Engineer: The target is the bifunctional adenosylcobalamin biosynthesis protein CobU from Bacillaceae, or possibly one domain of it: MTWVNSYDELLASPVNTMNGTVIIYGIEAVIQSFMNDDDPRKSFYKWLDQWLNWEKETAQSKLVLIGVDVGKGVVPIEKEKRNYRDLVGWCYQDVVKEATRVDIIWYGLNQQLK

The starting antibody Fv, numbered sequentially along each chain: VH: EVQLVESGGGLVQPGKSLKLSCEASGFTDNNYDSHWVRQAPGRGLESVAYINYSGDTQKYADAVKGRFTVSRDNAKNLLFLQMNILKSEDTAMYYCARKERFIIYWGQGTMVTVSS VL: DIQMTQSPSSLPASLGDRVTINCQASQDIGYLVNWYQQKPGKAPKLLIYYADDRKDGVPSRFSGSGSGRDSSFTISSLESEDIGSYYCQQAKSGFFTFGPGTKLEIK

Backbone model:
Amino acid sequence: MTWVNSYDELLASPVNTMNGTVIIYGIEAVIQSFMNDDDPRKSFYKWLDQWLNWEKETAQSKLVLIGVDVGKGVVPIEKEKRNYRDLVGWCYQDVVKEATRVDIIWYGLNQQLK
Amino acid sequence: EVQLVESGGGLVQPGKSLKLSCEASGFTDNNYDSHWVRQAPGRGLESVAYINYSGDTQKYADAVKGRFTVSRDNAKNLLFLQMNILKSEDTAMYYCARKERFIIYWGQGTMVTVSS
Amino acid sequence: DIQMTQSPSSLPASLGDRVTINCQASQDIGYLVNWYQQKPGKAPKLLIYYADDRKDGVPSRFSGSGSGRDSSFTISSLESEDIGSYYCQQAKSGFFTFGPGTKLEIK
């Protein structure tokens, strides 16, 4: 099992020798790293696509993505903060479309949405 | 530098078999899915077969299921299409294709003609 | 299988025209649509991948857009060498499927 904290290290793509369960924590930080791209949502989708292909092609692999709800805990300063919140929302929708299972954690309780 | 070269096409009678090969060179990563795509004269592009890198998963067009078999030899960078019980409607240019990250590379094709 | 439709099937146009070809997938494919140009007797040539990424060496007059089920391909100013057939292709599944093609002709 491999645990990646995106606030500490941004993995651009799967490493060829990775197998088993890979947990990527802080996908909102991955999204933030694309904020200066011409099309940040598409940049994130490309990042996601590489990991989805790794999970499909690597035997006994499992990808787990963990992100926080930035719409509640972030103090907005100006337009850039609002743009980031919107982008995270759109990117989360893209993750949900591709995921086989989605859970939301609320007050320590798990609610399976997919 | 990246190159895909198909071979094994030719004129063959209905009901007979033919095996196509595709040799890949110049690729930097060998973990790619591979495809056979055909085009009948004057017609559009039609996927025939798909095989993932490990060979664990294959998919086929309905028109060729049970007659065609895709396989690969990763040590030799070869992709194969075994075509059995050939029919006149299998007459087409056969391309191999390979996806490297986001780019799909194509060979120049090998012609298969099924005629009496 | 993911079915791809494409319109129009035939497109007569004049040099300098802006031309647009539309493609629709039977299900959501995200950005995973490619566009090809094919000349008679030649292999398909990839022009656009990932909905709107232009392959290196492809002229800037070629562009793509779209996501989900709907995508489009545009030539901003038609040139004589642009004559040929154009295909959209989904790359969401391992088993590719193609649109039926659009034959672009100078009228």

Analyst: All structures and outcomes here are a model's unverified predictions, not measurements.

Engineer: Would a mutant with heavy Y32K, light G30Y and light G94D bind better or worse than the starting design?

Analyst: Better, by prediction. Heavy K32 in CDR-H1 and light D94 in CDR-L3 replace residues with no steady contact, forming salt bridges to target E57 and K56 respectively. In CDR-L1, light Y30 packs against target Y45 and K97, where glycine only grazed Y45. Light D28 loses its bridge to target K97. No single change can take the credit, and all three carry forward as the reference.

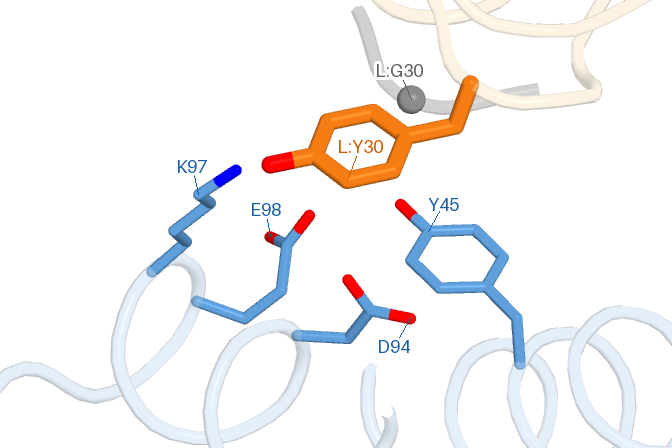
Light G30Y beside target Y45, D94, K97 and E98, with the old side chain gray, the new orange and target residues blue. In every panel, a dashed line is a polar contact in that particular model; the text goes by what most predictions agree on, which may be fewer bonds.

Engineer: If the binder carries light K92Y, does binding get stronger?

Analyst: No, predicted binding stays about the same. This CDR-L3 residue trades a salt bridge with target E98 for a hydrogen bond, apparently an adequate substitute. The reference keeps lysine.

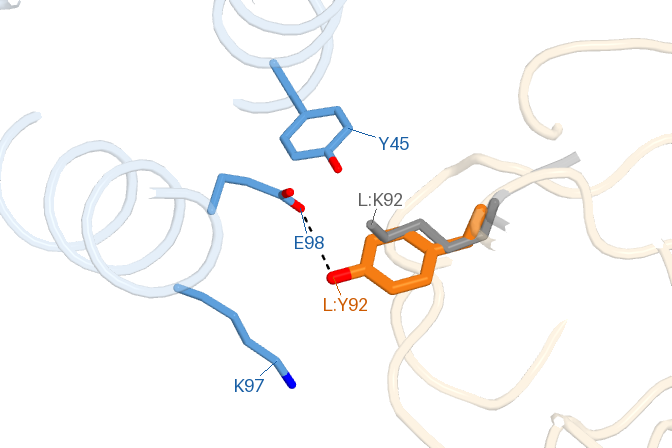
Light K92Y with target Y45, K97 and E98.

Engineer: What is the verdict on light Y31N: tighter, looser or the same?

Analyst: Much looser, the model predicts. The CDR-L1 tyrosine lies against target K42 and Y45, and with asparagine no reliable binding pose emerges. A small amide probably cannot replace that broad aromatic surface.

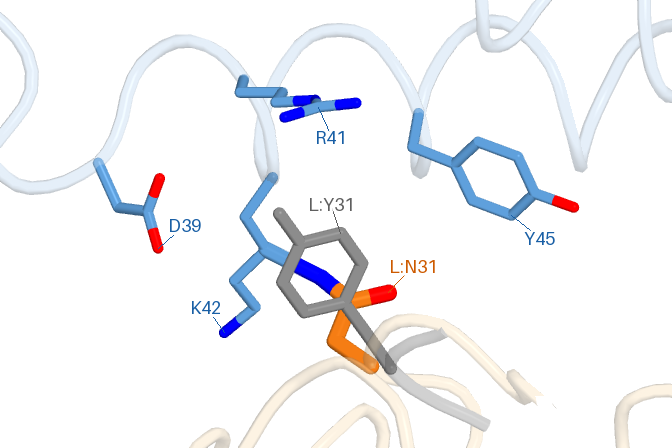
Light Y31N with target D39, R41, K42 and Y45.

Engineer: Should light Y31W with light D52N bind worse than the reference?

Analyst: No, it is expected to bind better, and becomes the reference. Tryptophan keeps the packing on target K42 and Y45 and extends it to R41, consistent with this site favoring a large ring. In CDR-L2, light N52 hydrogen-bonds to target K42, replacing aspartate's salt bridge and packing. The separate contributions are unknown.

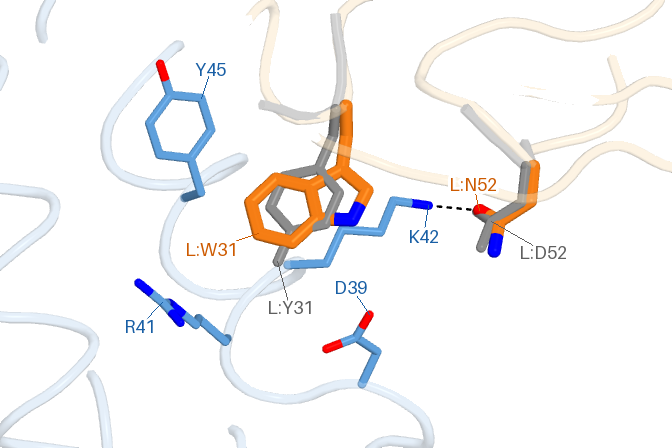
Light Y31W and D52N with target D39, R41, K42 and Y45.

Engineer: Is binding preserved, improved or reduced with heavy R101Y and light N52A?

Analyst: Reduced, in the prediction. Heavy 101 in CDR-H3 goes from brushing target Q50 to brushing P14 and N16. Alanine cannot keep the hydrogen bond to target K42, and light Y50 loses its hold on target D49. Those losses may explain the decline.

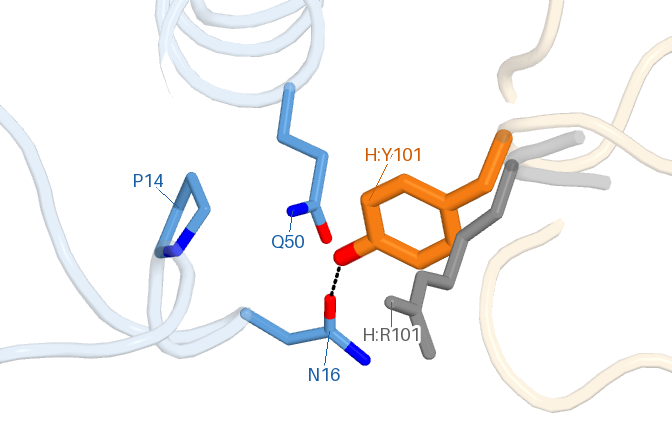
Heavy R101Y with target P14, N16 and Q50.

Engineer: Will heavy K32R, heavy F102W and light D53Y let the binder engage more strongly?

Analyst: No, far less strongly by prediction, with no dependable pose. In the reference, heavy K32 pairs with target E57, heavy F102 in CDR-H3 packs on target K46 and Q50, and light D53 in CDR-L2 bridges target K42 and K46. Losing that acid is a plausible cause, though the bulkier heavy residues could contribute.

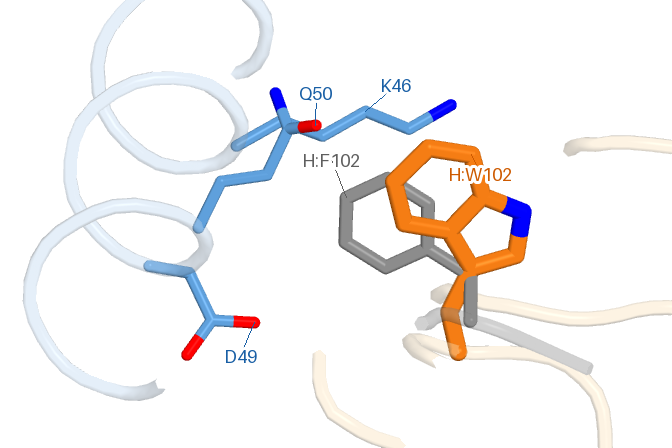
Heavy F102W, overlaid on the earlier design's pose, with target K46, D49 and Q50.

Engineer: Would light D53S alone bind better or worse?

Analyst: Far worse, the model says. Serine gives up the salt bridges to target K42 and K46 and hardly reaches K46. Light Y50 also loses its hydrogen bonds to target K42 and D49. The negative charge seems to pair with the lysines while steadying the loop against this helix.

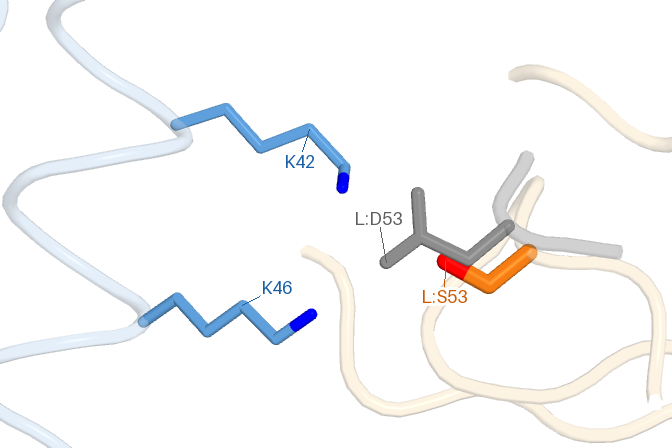
Light D53S with target K42 and K46.

Engineer: With heavy F102V, does binding get stronger?

Analyst: No, modelled binding is about level. Valine leaves target K46 and Q50 and just skims D49. Light L32 gains packing on target Y45, while light Y50 loses packing on K42. The ring appears dispensable, but the reference retains it.

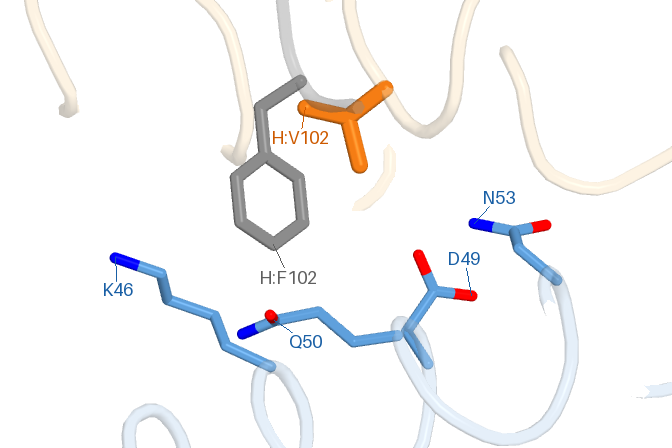
Heavy F102V with target K46, D49, Q50 and N53.

Engineer: Light K92D with light D94Q: tighter, looser or the same?

Analyst: Predicted to be much looser. These CDR-L3 positions lose their salt bridges to target E98 and K56, despite a new hydrogen bond from heavy Y53 to the target E57 backbone. Aspartate at light 92 shares E98's charge, and neutral glutamine scarcely meets K56, so both may hurt.

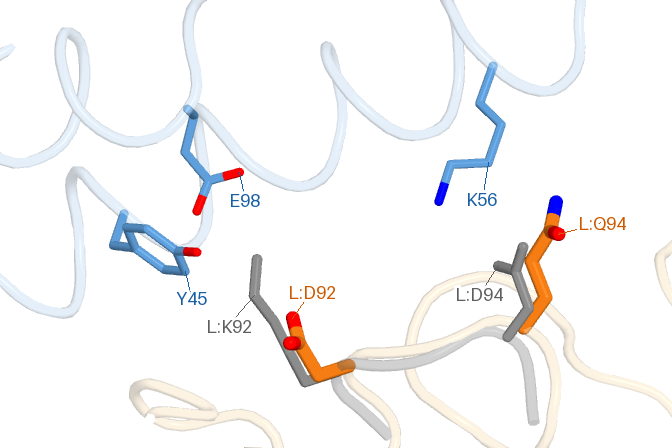
Light D94Q and K92D with target Y45, K56 and E98.

Engineer: Should light Y30H with light Y50R bind worse?

Analyst: Yes, far worse in the model, which finds no convincing pose. Light Y30 normally packs on target Y45 and K97. Light Y50 in CDR-L2 nestles among target K42, Y45, K46 and D49, hydrogen-bonding to D49 and, through a backbone contact, K42. Arginine may be unwelcome between those lysines, but the changes are not separated.

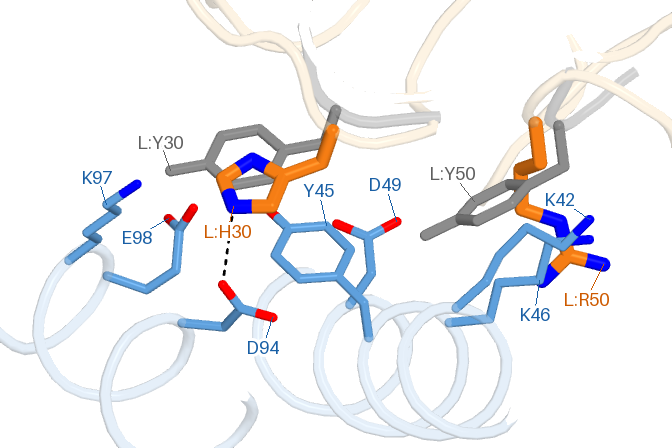
Light Y50R and Y30H with target K42, Y45, K46, D49, D94, K97 and E98.

Engineer: Is binding preserved, improved or reduced by light Y50D?

Analyst: Sharply reduced, by prediction, again without a trustworthy pose. Aspartate could complement the target's lysines, but it lacks the ring and would sit near target D49. With either charge faring badly, tyrosine's shape and hydroxyl are probably what this site needs.

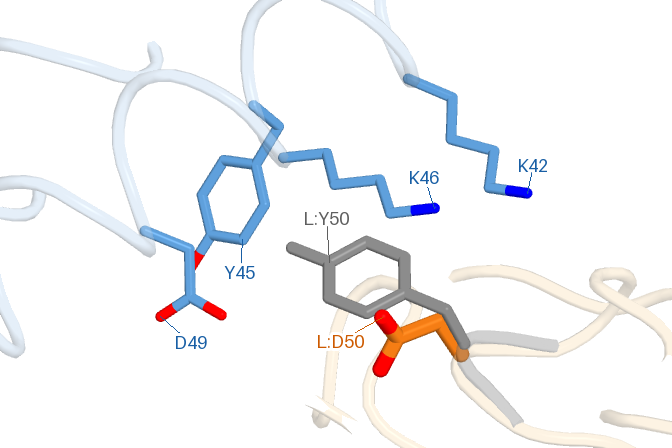
Light Y50D, overlaid on the earlier design's pose, with target K42, Y45, K46 and D49.

Engineer: Will heavy F102L and light Y30W engage the target more strongly?

Analyst: No, weaker binding is predicted. Leucine still packs on target K46 and Q50, while tryptophan keeps target Y45 but loses K97. The light K92 bridge to target E98 and the light Y50 bond to K42 disappear, although heavy R101 gains hydrogen bonds to target P14 and N16. Since heavy 102 tolerates valine, tryptophan is the likelier cause, though that is unproven.

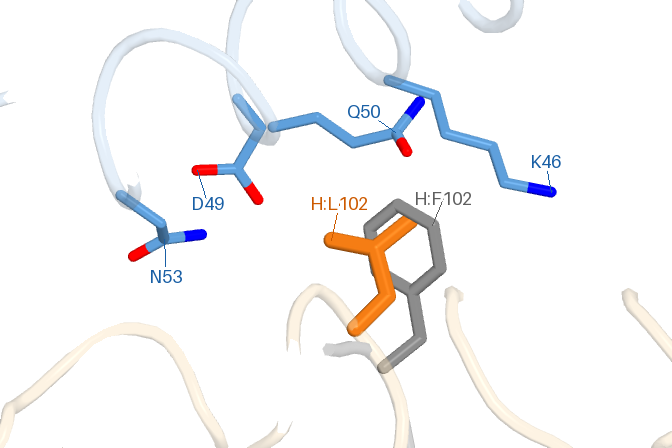
Heavy F102L with target K46, D49, Q50 and N53.

Engineer: Would light D94N bind better or worse?

Analyst: Worse, as computed. Asparagine has nearly the same shape but no charge, and the bridge to target K56 vanishes, along with light Y50's hydrogen bond to target D49. This suggests the charge itself matters.

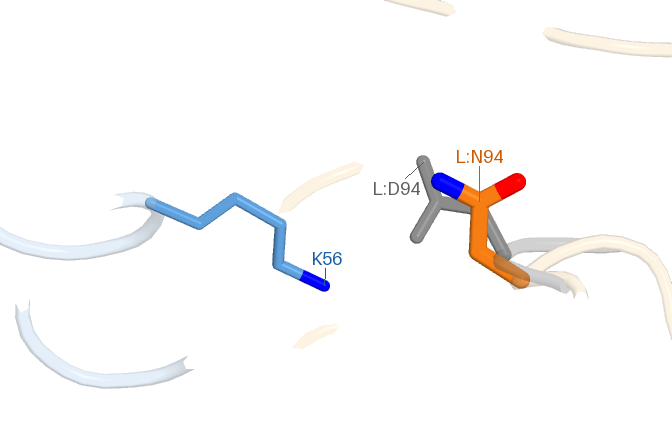
Light D94N with target K56.

Engineer: If the binder carries heavy Y53F and light K92N, does binding strengthen?

Analyst: No, it is expected to weaken. Without its hydroxyl, the CDR-H2 ring packs on target E57 but no longer K56. Asparagine at light 92 loses target E98, perhaps because it is too short to reach as lysine and tyrosine do. Either loss could be responsible.

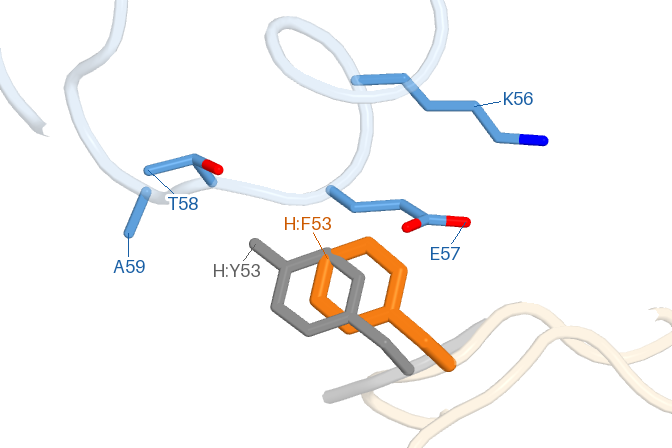
Heavy Y53F with target K56, E57, T58 and A59.

Engineer: What is the verdict on heavy F102G, light L32F and light K92E?

Analyst: Much looser, according to the model. Glycine loses target K46 and Q50. In CDR-L1, phenylalanine packs on target Y45, which leucine only grazed, but light Y30 loses its packing there. Light E92 pairs with target K97 instead of E98. New hydrogen bonds appear too, so the contacts do not readily explain so large a drop.

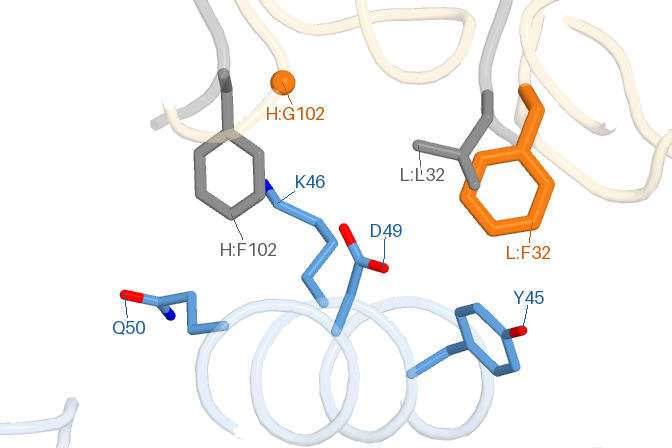
Heavy F102G and light L32F with target Y45, K46, D49 and Q50.

Engineer: Should heavy D33S bind worse?

Analyst: No, it is predicted to bind better and becomes the reference. The CDR-H1 aspartate bridges target K56 but sits near the like-charged E57. Serine instead makes a backbone hydrogen bond with E57, and heavy N52, Y53 and S54 gain backbone-mediated bonds to target K56 and E57. Relieving the repulsion probably lets CDR-H2 settle in, outweighing the lost bridge and the loss of heavy K32's bridge to target E57.

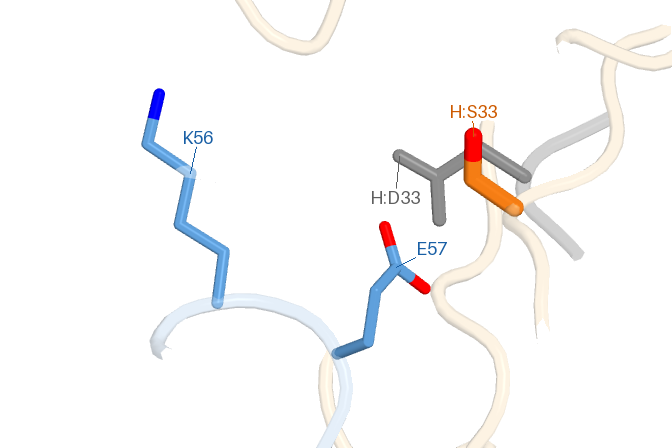
Heavy D33S with target K56 and E57.

Engineer: Is binding preserved, improved or reduced with heavy S54R, light L32Y and light D53R?

Analyst: Greatly reduced in the prediction, with no credible pose. In the reference, heavy S54 bonds backbone to backbone with target E57, and light L32 packs on target Y45. Turning light D53 positive beside target K42 and K46 is a likely problem, given the serine result, but the other changes may add to it.

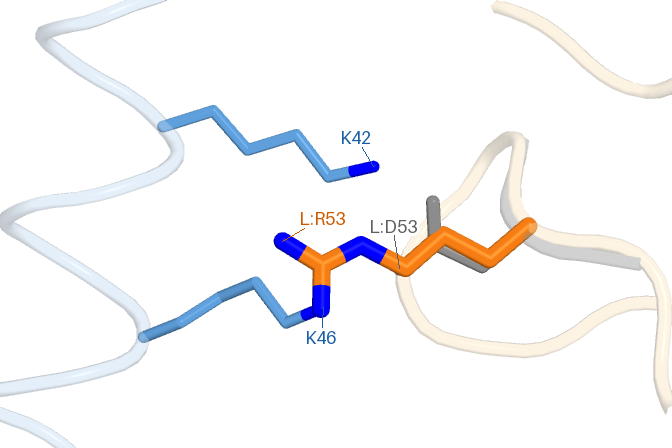
Light D53R, overlaid on the earlier design's pose, with target K42 and K46.

Engineer: Will heavy D29N, Y53L and D56R give stronger engagement?

Analyst: No, the model expects weaker binding. Heavy 29 in CDR-H1 brushes target N16 either way, and heavy 56 in CDR-H2 loses its faint contact with target A59. Leucine keeps the backbone bond to target E57 but not the packing, and heavy S33, N52 and S54 lose their hydrogen bonds. The tyrosine may support that network, though no mutant isolates it.

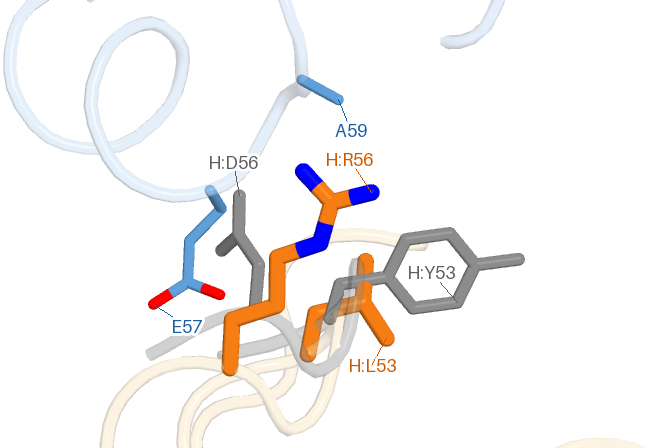
Heavy Y53L and D56R with target E57 and A59.

Engineer: Which design comes out best?

Analyst: The one combining heavy Y32K and D33S with light G30Y, Y31W, D52N and G94D. Its predicted binding is far better than the start's, with moderate confidence in the interface.

Its sequence is: VH: EVQLVESGGGLVQPGKSLKLSCEASGFTDNNKSSHWVRQAPGRGLESVAYINYSGDTQKYADAVKGRFTVSRDNAKNLLFLQMNILKSEDTAMYYCARKERFIIYWGQGTMVTVSS VL: DIQMTQSPSSLPASLGDRVTINCQASQDIYWLVNWYQQKPGKAPKLLIYYANDRKDGVPSRFSGSGSGRDSSFTISSLESEDIGSYYCQQAKSDFFTFGPGTKLEIK

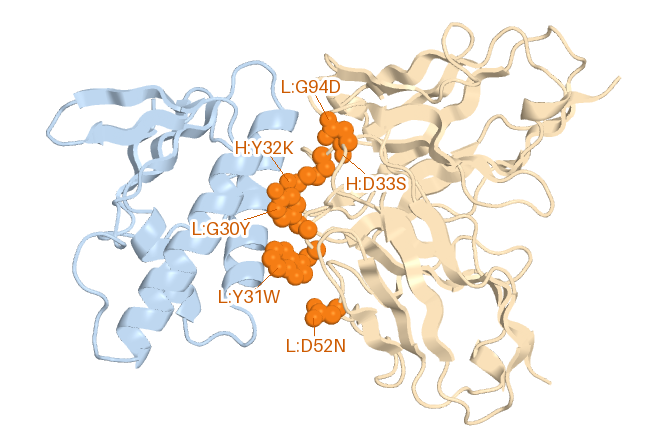
The final complex, with the target pale blue, the binder pale orange and side chains that differ from the start as orange spheres.

Engineer: What does this target want from a binder?

Analyst: The predictions favor aromatic side chains against the target helix bearing R41, K42, Y45, K46 and D49: tyrosine at light 50, a large ring at light 31 and, less certainly, tyrosine at light 30. They favor aspartate at light 53 for target K42 and K46, and at light 94 for target K56. Light 92 suits a long hydrogen-bond donor that reaches target E98, and light N52 offers a bond to target K42. Around target E57, they favor a small neutral serine at heavy 33, with heavy N52, Y53 and S54 bonding alongside. Heavy 102 has some latitude.

They argue against shrinking light 31, putting a charge at light 50, neutralizing either key aspartate or keeping an acid at heavy 33. Acids at light 92 also look unfavorable, though they appear only alongside other changes.